# Designing a minibinder for a (+)-neomenthol dehydrogenase-like protein

The target is a (+)-neomenthol dehydrogenase-like protein from Pentapetalae, possibly a single domain of it.

Target sequence: MAETITTPATNRFAVVTGANKGIGLEICRQLASNGVMVVLTARDEKRGIEAVEKLKASGLSDHVVFHQLDVGEPDSIASLADFIKTQFGKLDILV

Starting binder: SIFSYVKEFAKKKGIEEDEYVDVLMFDEEGNPVINLFFEKGDRLVYYVFREKDGKITVEENSQPLNQ

Co-folded model of the target and the binder:
Amino acid sequence: MAETITTPATNRFAVVTGANKGIGLEICRQLASNGVMVVLTARDEKRGIEAVEKLKASGLSDHVVFHQLDVGEPDSIASLADFIKTQFGKLDILV
Amino acid sequence: SIFSYVKEFAKKKGIEEDEYVDVLMFDEEGNPVINLFFEKGDRLVYYVFREKDGKITVEENSQPLNQ
Repeated sequence: MAETITTPATNRFAVVTGANKGIGLEICRQLASNGVMVVLTARDEKRGIEAVEKLKASGLSDHVVFHQLDVGEPDSIASLADFIKTQFGKLDILV
Repeated sequence: SIFSYVKEFAKKKGIEEDEYVDVLMFDEEGNPVINLFFEKGDRLVYYVFREKDGKITVEENSQPLNQ
């Protein structure tokens, strides 16, 4: 029997890298369908937004959001980290 | 960083960057957990990377793709 990728908790989140690749979109779909908030990431913003729109059209709009990420770029990683802190935790801004 | 560790691990395993997907989550204590997913034959294989106290551990898992 095929088993789905599962997470046990509501209100948790997951960041999926390279989600415009083959299995990436399906992983996002399964996580979002189980109530996990999915941050779908891709290097290419247009392709990533297209992937998010497919998930939204499938009725998952409340559980998916796009954020650009290039794992080879430290500034891109830092930007995602700030986004995660803002969206899913207390914001600790020291300006 | 755990991302760099995962990338080097995939390289050592011969898994090309266009063949895998990373899923980052955090455990209840806030420690990062990364699952590296890729297809191998009729299975979805994934490595679970956990970072705690500056150490990274890796666990291999798999599940059927078509069963």

All structures and effects on binding here are computed predictions, not measurements.

## 1. D18G

Binder D18 lies in a loop and only grazes target K21. Replacing it with glycine leaves computed binding about the same, so the starting design remains the reference, the best design so far and the basis for the next candidate.

G18 has no steady target contact. Aspartate and lysine can attract each other, but this pair appears to contribute little.

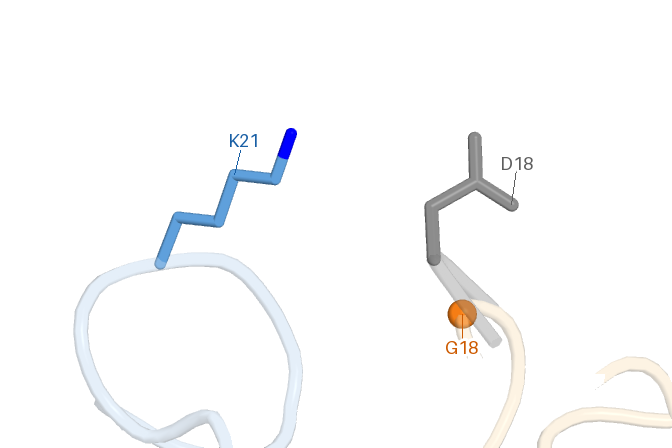
Binder D18G beside target K21, with the old side chain in gray, the new residue in orange and the target in blue. Each close-up shows one of several predicted models, with close polar atoms joined by dashes; the text counts only contacts that most of the models share.

## 2. F26R

On the binder's first strand, F26 rests against target F13. Arginine in its place gives a predicted gain, and F26R enters the reference.

R26 lies against target I93. Elsewhere, binder F3 gains contact with target V71, binder L24 meets target L94, and the backbone of binder D18 hydrogen-bonds to target K21. A flexible side chain with a polar tip may let the surrounding interface settle better than a rigid ring does.

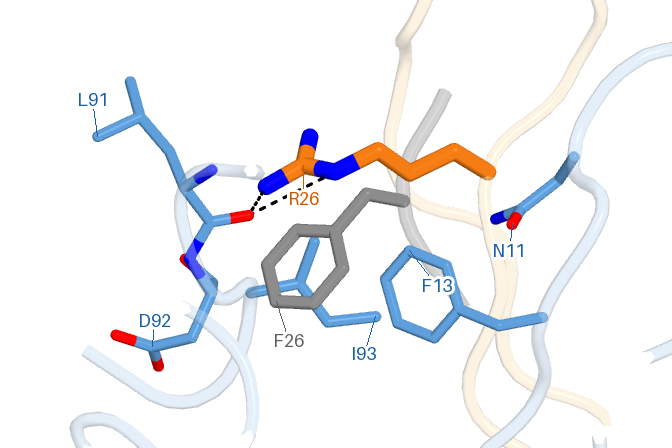
Binder F26R among target N11, F13, L91, D92 and I93.

## 3. S4E

Binder S4, in the first helix, has no lasting contact with the target. The glutamate candidate ranks about level with the reference and is not kept.

E4 finds no steady partner either, so its extra length and negative charge probably have little to act on in this pose.

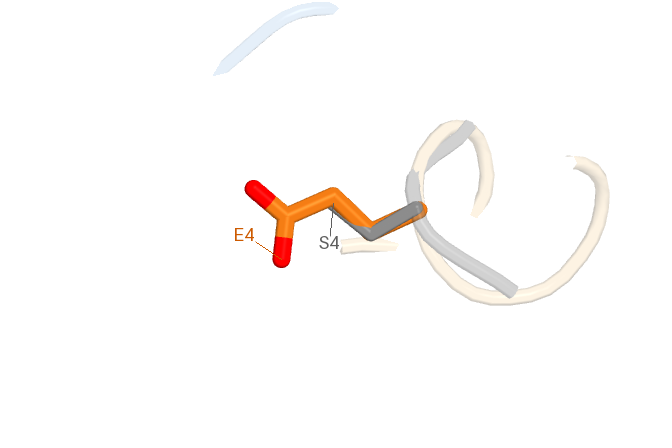
Binder S4E, with no target residue near enough to be drawn.

## 4. V23Y

Tyrosine replaces binder V23, a first-strand residue that sits against target V16. The result is a large predicted loss, and the reference keeps valine.

The candidate cannot be placed on the target with confidence, so its contacts are unknown. Valine is compact and well suited to strands. A likely explanation is that the much larger ring and its hydroxyl do not fit against this nonpolar patch.

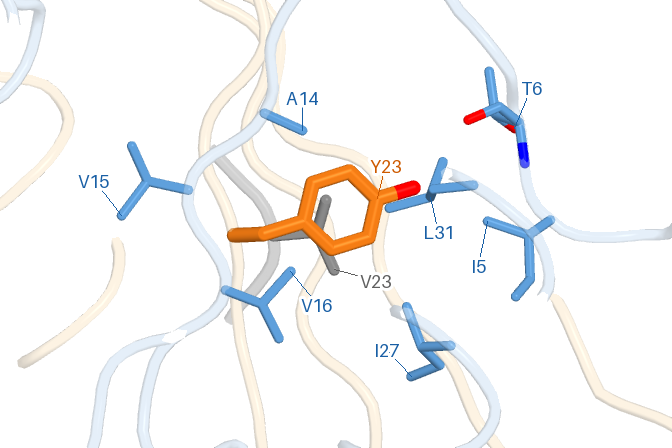
Binder V23Y laid onto the reference pose, with target residues including A14, V15, V16, I27 and L31.

## 5. S1L

At the binder's N-terminus, S1 brushes target V95. With leucine here, computed binding goes down, and serine stays.

L1 still makes only glancing contact with target V95, so the added hydrocarbon finds no snug fit. The contacts do not explain the loss itself.

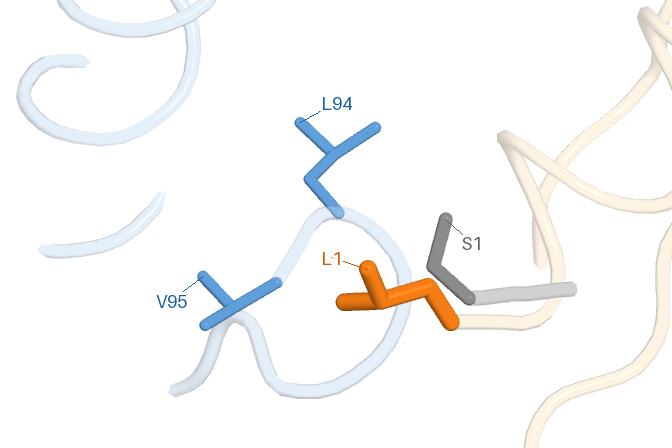
Binder S1L near target L94 and V95.

## 6. L44F

Binder L44, on the third strand, leans on target I23. The phenylalanine candidate ranks lower and is set aside.

F44 still meets target I23. Since both side chains are hydrophobic and reach the same partner, shape is the probable difference: branched leucine may fit this spot better than a broad, flat ring.

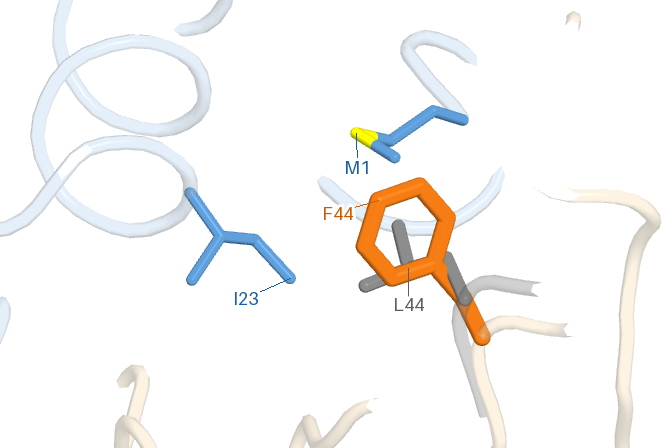
Binder L44F with target M1 and I23.

## 7. D22E

In the first strand, binder D22 lies against target T17 and hydrogen-bonds to it through its own backbone, including a link between the two main chains. Lengthening the side chain to glutamate makes no appreciable predicted difference, and the reference stands.

E22 keeps these interactions, although binder F3 loses its contact with target V71. The tolerance probably arises because the hydrogen bonds use backbone atoms that both residues share.

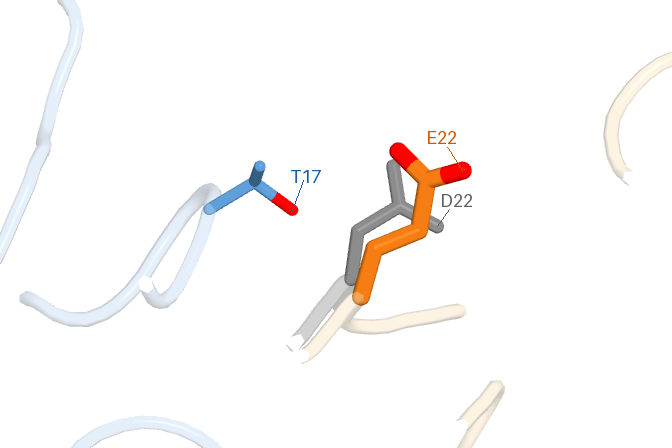
Binder D22E next to target T17.

## 8. D18G+D22P+R26F

This candidate puts glycine at binder D18, whose backbone hydrogen-bonds to target K21, and proline at binder D22, which pairs with target T17. It also returns binder R26, which contacts target I93, to phenylalanine. The combination is inferior by the score, and none of it is carried forward.

The pose shifts. G18 loses target K21, P22 keeps the hydrogen bonds to target T17 but no longer nestles against it, and F26 meets target N11, F13 and I93. Binder V21 gains target I27, while binder F3 and L24 lose target V71 and I93, respectively.

Undoing F26R plausibly costs something, and proline may strain the strand, but the three effects cannot be separated here.

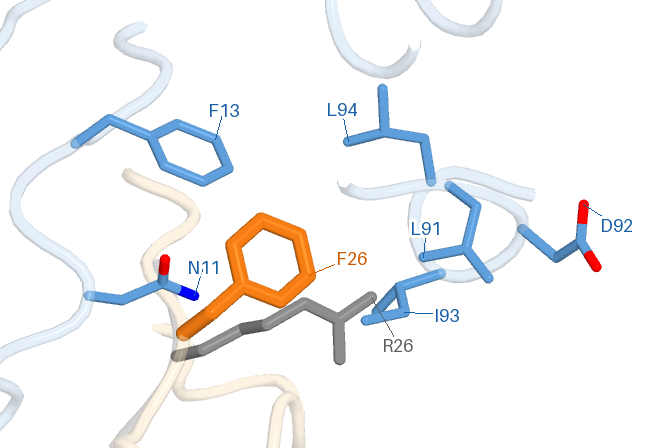
Binder R26F among target N11, F13, L91, D92, I93 and L94.

## 9. E28M

Binder E28 is a loop residue with no steady target partner. Methionine leaves predicted binding essentially unchanged, so glutamate remains.

M28 skims target A9 and T10. Such light contact probably buries too little of the hydrophobic side chain to matter.

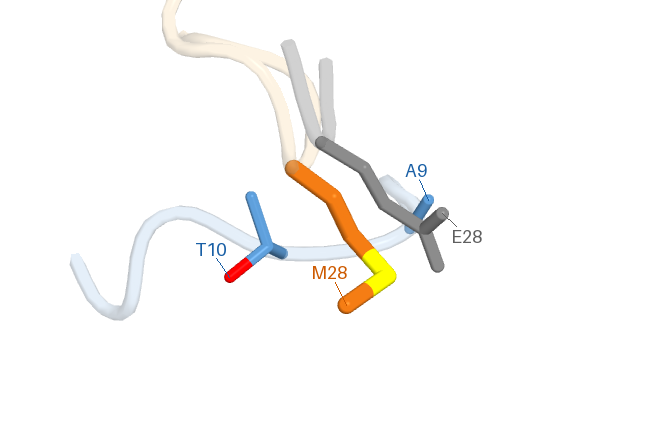
Binder E28M near target A9 and T10.

## 10. D22Q

Glutamine now replaces binder D22, the strand partner of target T17. The candidate roughly ties with the reference and is not adopted.

Q22 preserves both the backbone hydrogen bonds and the close contact with target T17. Together with D22E, this suggests that the position needs neither a negative charge nor an exact side-chain length.

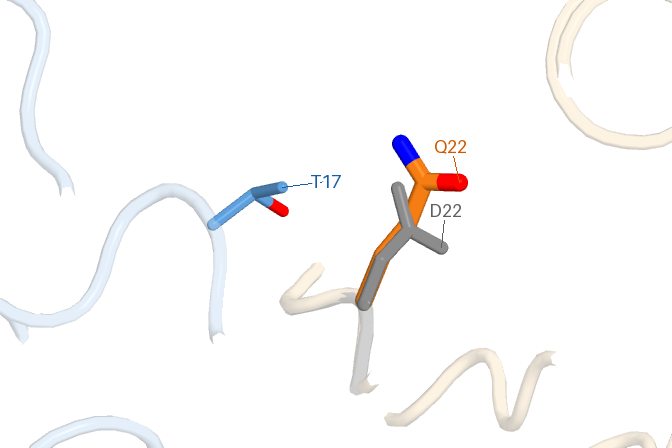
Binder D22Q next to target T17.

## 11. E39M

On the second strand, binder E39 rests against target I23. Methionine is predicted to diminish binding greatly, and the reference keeps glutamate.

M39 has no steady target contact, even though methionine might seem a natural partner for isoleucine. Glutamate's charge may help position this part of the binder, but the lost contact alone does not readily explain so large a drop.

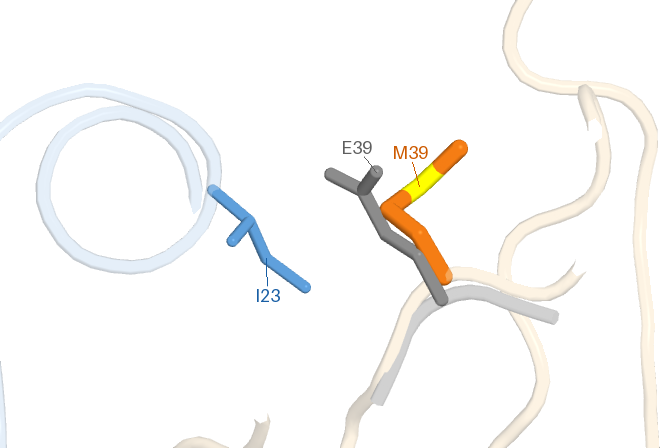
Binder E39M with target I23.

## 12. F3Y+E39Q+Y46F

Three conservative mutations come together. Binder F3, in the first helix, contacts target V71 and L94; binder E39 contacts target I23; and binder Y46, on the third strand, just reaches target T4. The candidate shows a predicted loss, leaving the reference as it is.

Y3 only grazes target V71, Q39 only grazes target I23, and F46 has no steady partner. A hydroxyl at position 3 may be unwelcome on a nonpolar patch, and position 39 again loses its charge. Either could contribute, as could Y46F, since none is tested alone.

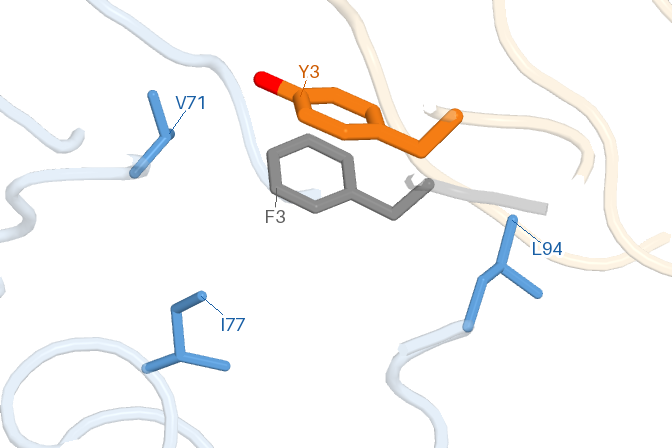
Binder F3Y beside target V71, I77 and L94.

## 13. E51V

Binder E51, on the third strand, makes no sustained contact with the target. With valine, computed binding goes up, and E51V joins F26R in the reference.

V51 lightly touches target I93, which seems too little to explain the gain fully. Valine may also steady the strand, or the mutation may help by removing a charge near a hydrophobic surface.

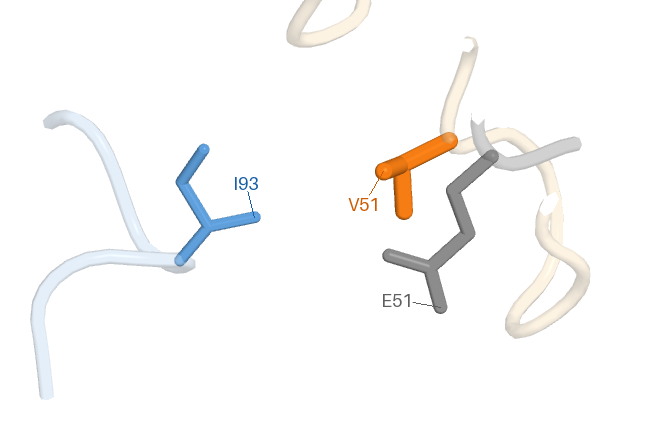
Binder E51V near target I93.

## 14. S4E+E17P+D22A

Neither binder S4, in the first helix, nor binder E17, in a loop, has a steady target contact, while binder D22 pairs with target T17. Changing them to glutamate, proline and alanine is predicted to boost binding. All three enter the reference.

The pose shifts. P17 sits against target V71, E4 brushes target I77 and L94, and A22 retains the interactions with target T17. Near the binder's N-terminus, S1 settles against target V95, F3 forms a main-chain hydrogen bond with the backbone of target I93, and K7 hydrogen-bonds to the backbone of target V71. Binder E39 loses target I23, so that contact is apparently dispensable in this pose.

Proline could help by stiffening the loop and offering a nonpolar ring to target V71. However, S4E was neutral only in an earlier reference, and the other two are never tried singly, so the gain belongs to the set.

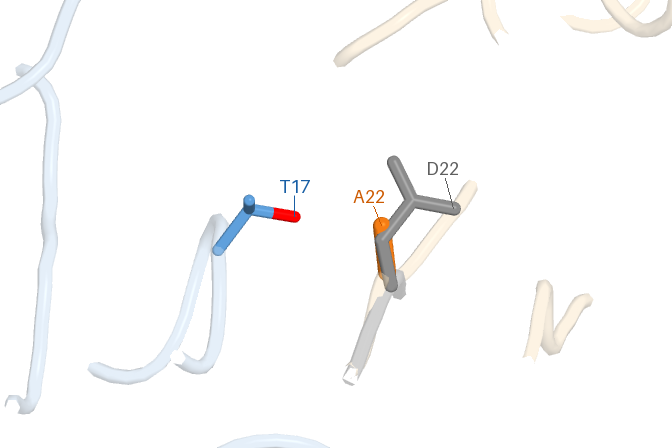
Binder D22A next to target T17.

## 15. R26E

In the current reference, binder R26 forms a salt bridge with target D92, and its backbone hydrogen-bonds to target T10 and N11. Reversing the charge with glutamate leaves the ranking about the same, and arginine is retained.

E26 instead lies against target F13 and K90, while binder L24 loses contact with target V15. The salt bridge therefore looks replaceable. With both target D92 and K90 nearby, a long polar side chain of either charge may find a suitable place.

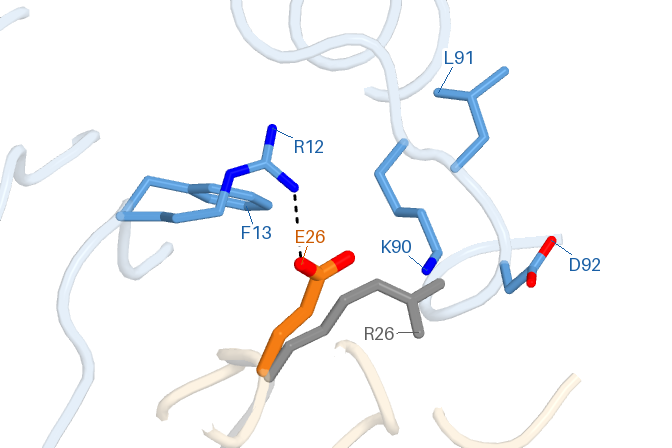
Binder R26E among target R12, F13, K90, L91 and D92.

## 16. Y5L+E28D+P32I

Binder Y5, in the first helix, has no steady target contact. Binder E28 now rests on target A9, and binder P32, on the second strand, meets target I93. With leucine, aspartate and isoleucine at these positions, the candidate ranks far lower and is discarded.

L5 still has no steady partner, D28 only skims target R12, and I32 keeps target I93. The pose shifts, and binder F3 gains target L69 and I77 but loses its backbone bond to target I93. Binder S1 loses its close contact with target V95, and binder K7 its hydrogen bond to target V71.

These lost interactions are the ones gained near the N-terminus in candidate 14. The mutations may disturb how the helix is presented, although no single one can be blamed.

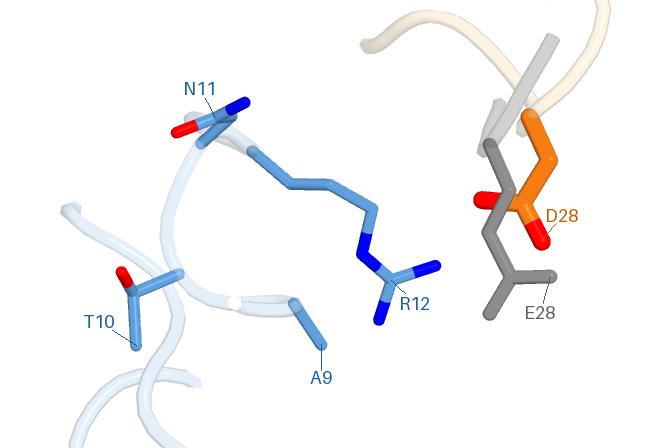
Binder E28D beside target A9, T10, N11 and R12.

## The final reference

Candidate 14 is the best design overall. It carries S4E+E17P+D22A+F26R+E51V, ranks far higher than the starting design and has a confidently predicted interface.

Final binder: SIFEYVKEFAKKKGIEPDEYVAVLMRDEEGNPVINLFFEKGDRLVYYVFRVKDGKITVEENSQPLNQ

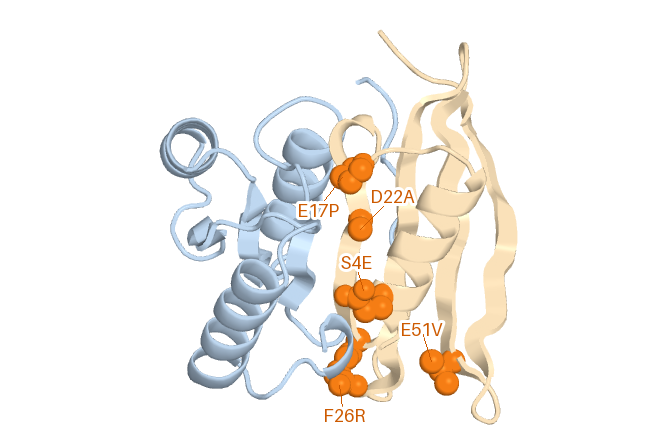
The whole final complex, with the target in pale blue, the binder in pale orange and side chains that differ from the start as orange spheres.

## What this target wants from a binder

The predictions favor a binder strand that pairs with a target strand, with binder A22 and L24 hydrogen-bonded to the backbone of target T17 and V15. Nonpolar side chains flank this pairing: binder V21 meets target I23 and G24, V23 meets target V16 and I27, L24 meets target V15, I93 and L94, and M25 meets target P8, T10 and A14. Binder position 22 accepts several side chains, while position 26 favors a long polar one, with either charge tolerated in the final background.

On the helix side, the favored design places binder F3 against target V71 and L94, with binder K7 and P17 also on V71. Hydrophobic binder residues I2, P32 and I34 gather around target I93. Elsewhere, binder F37 and L44 cover target I5, I23 and I27 between them, and binder V33, N35 and Y46 line the target loop at T6 and P8. Many of these roles rest on the modelled structure alone.

The predictions argue against large rings at binder positions 23 and 44, where valine and leucine do better, and against leucine at position 1 or methionine in place of E39. The sets D18G+D22P+R26F, F3Y+E39Q+Y46F and Y5L+E28D+P32I are also disfavored, though only as combinations. Overall, predicted binding is best served by keeping the backbone pairing and matching side-chain size to each nonpolar patch, since added hydrophobic bulk brings no dependable gain.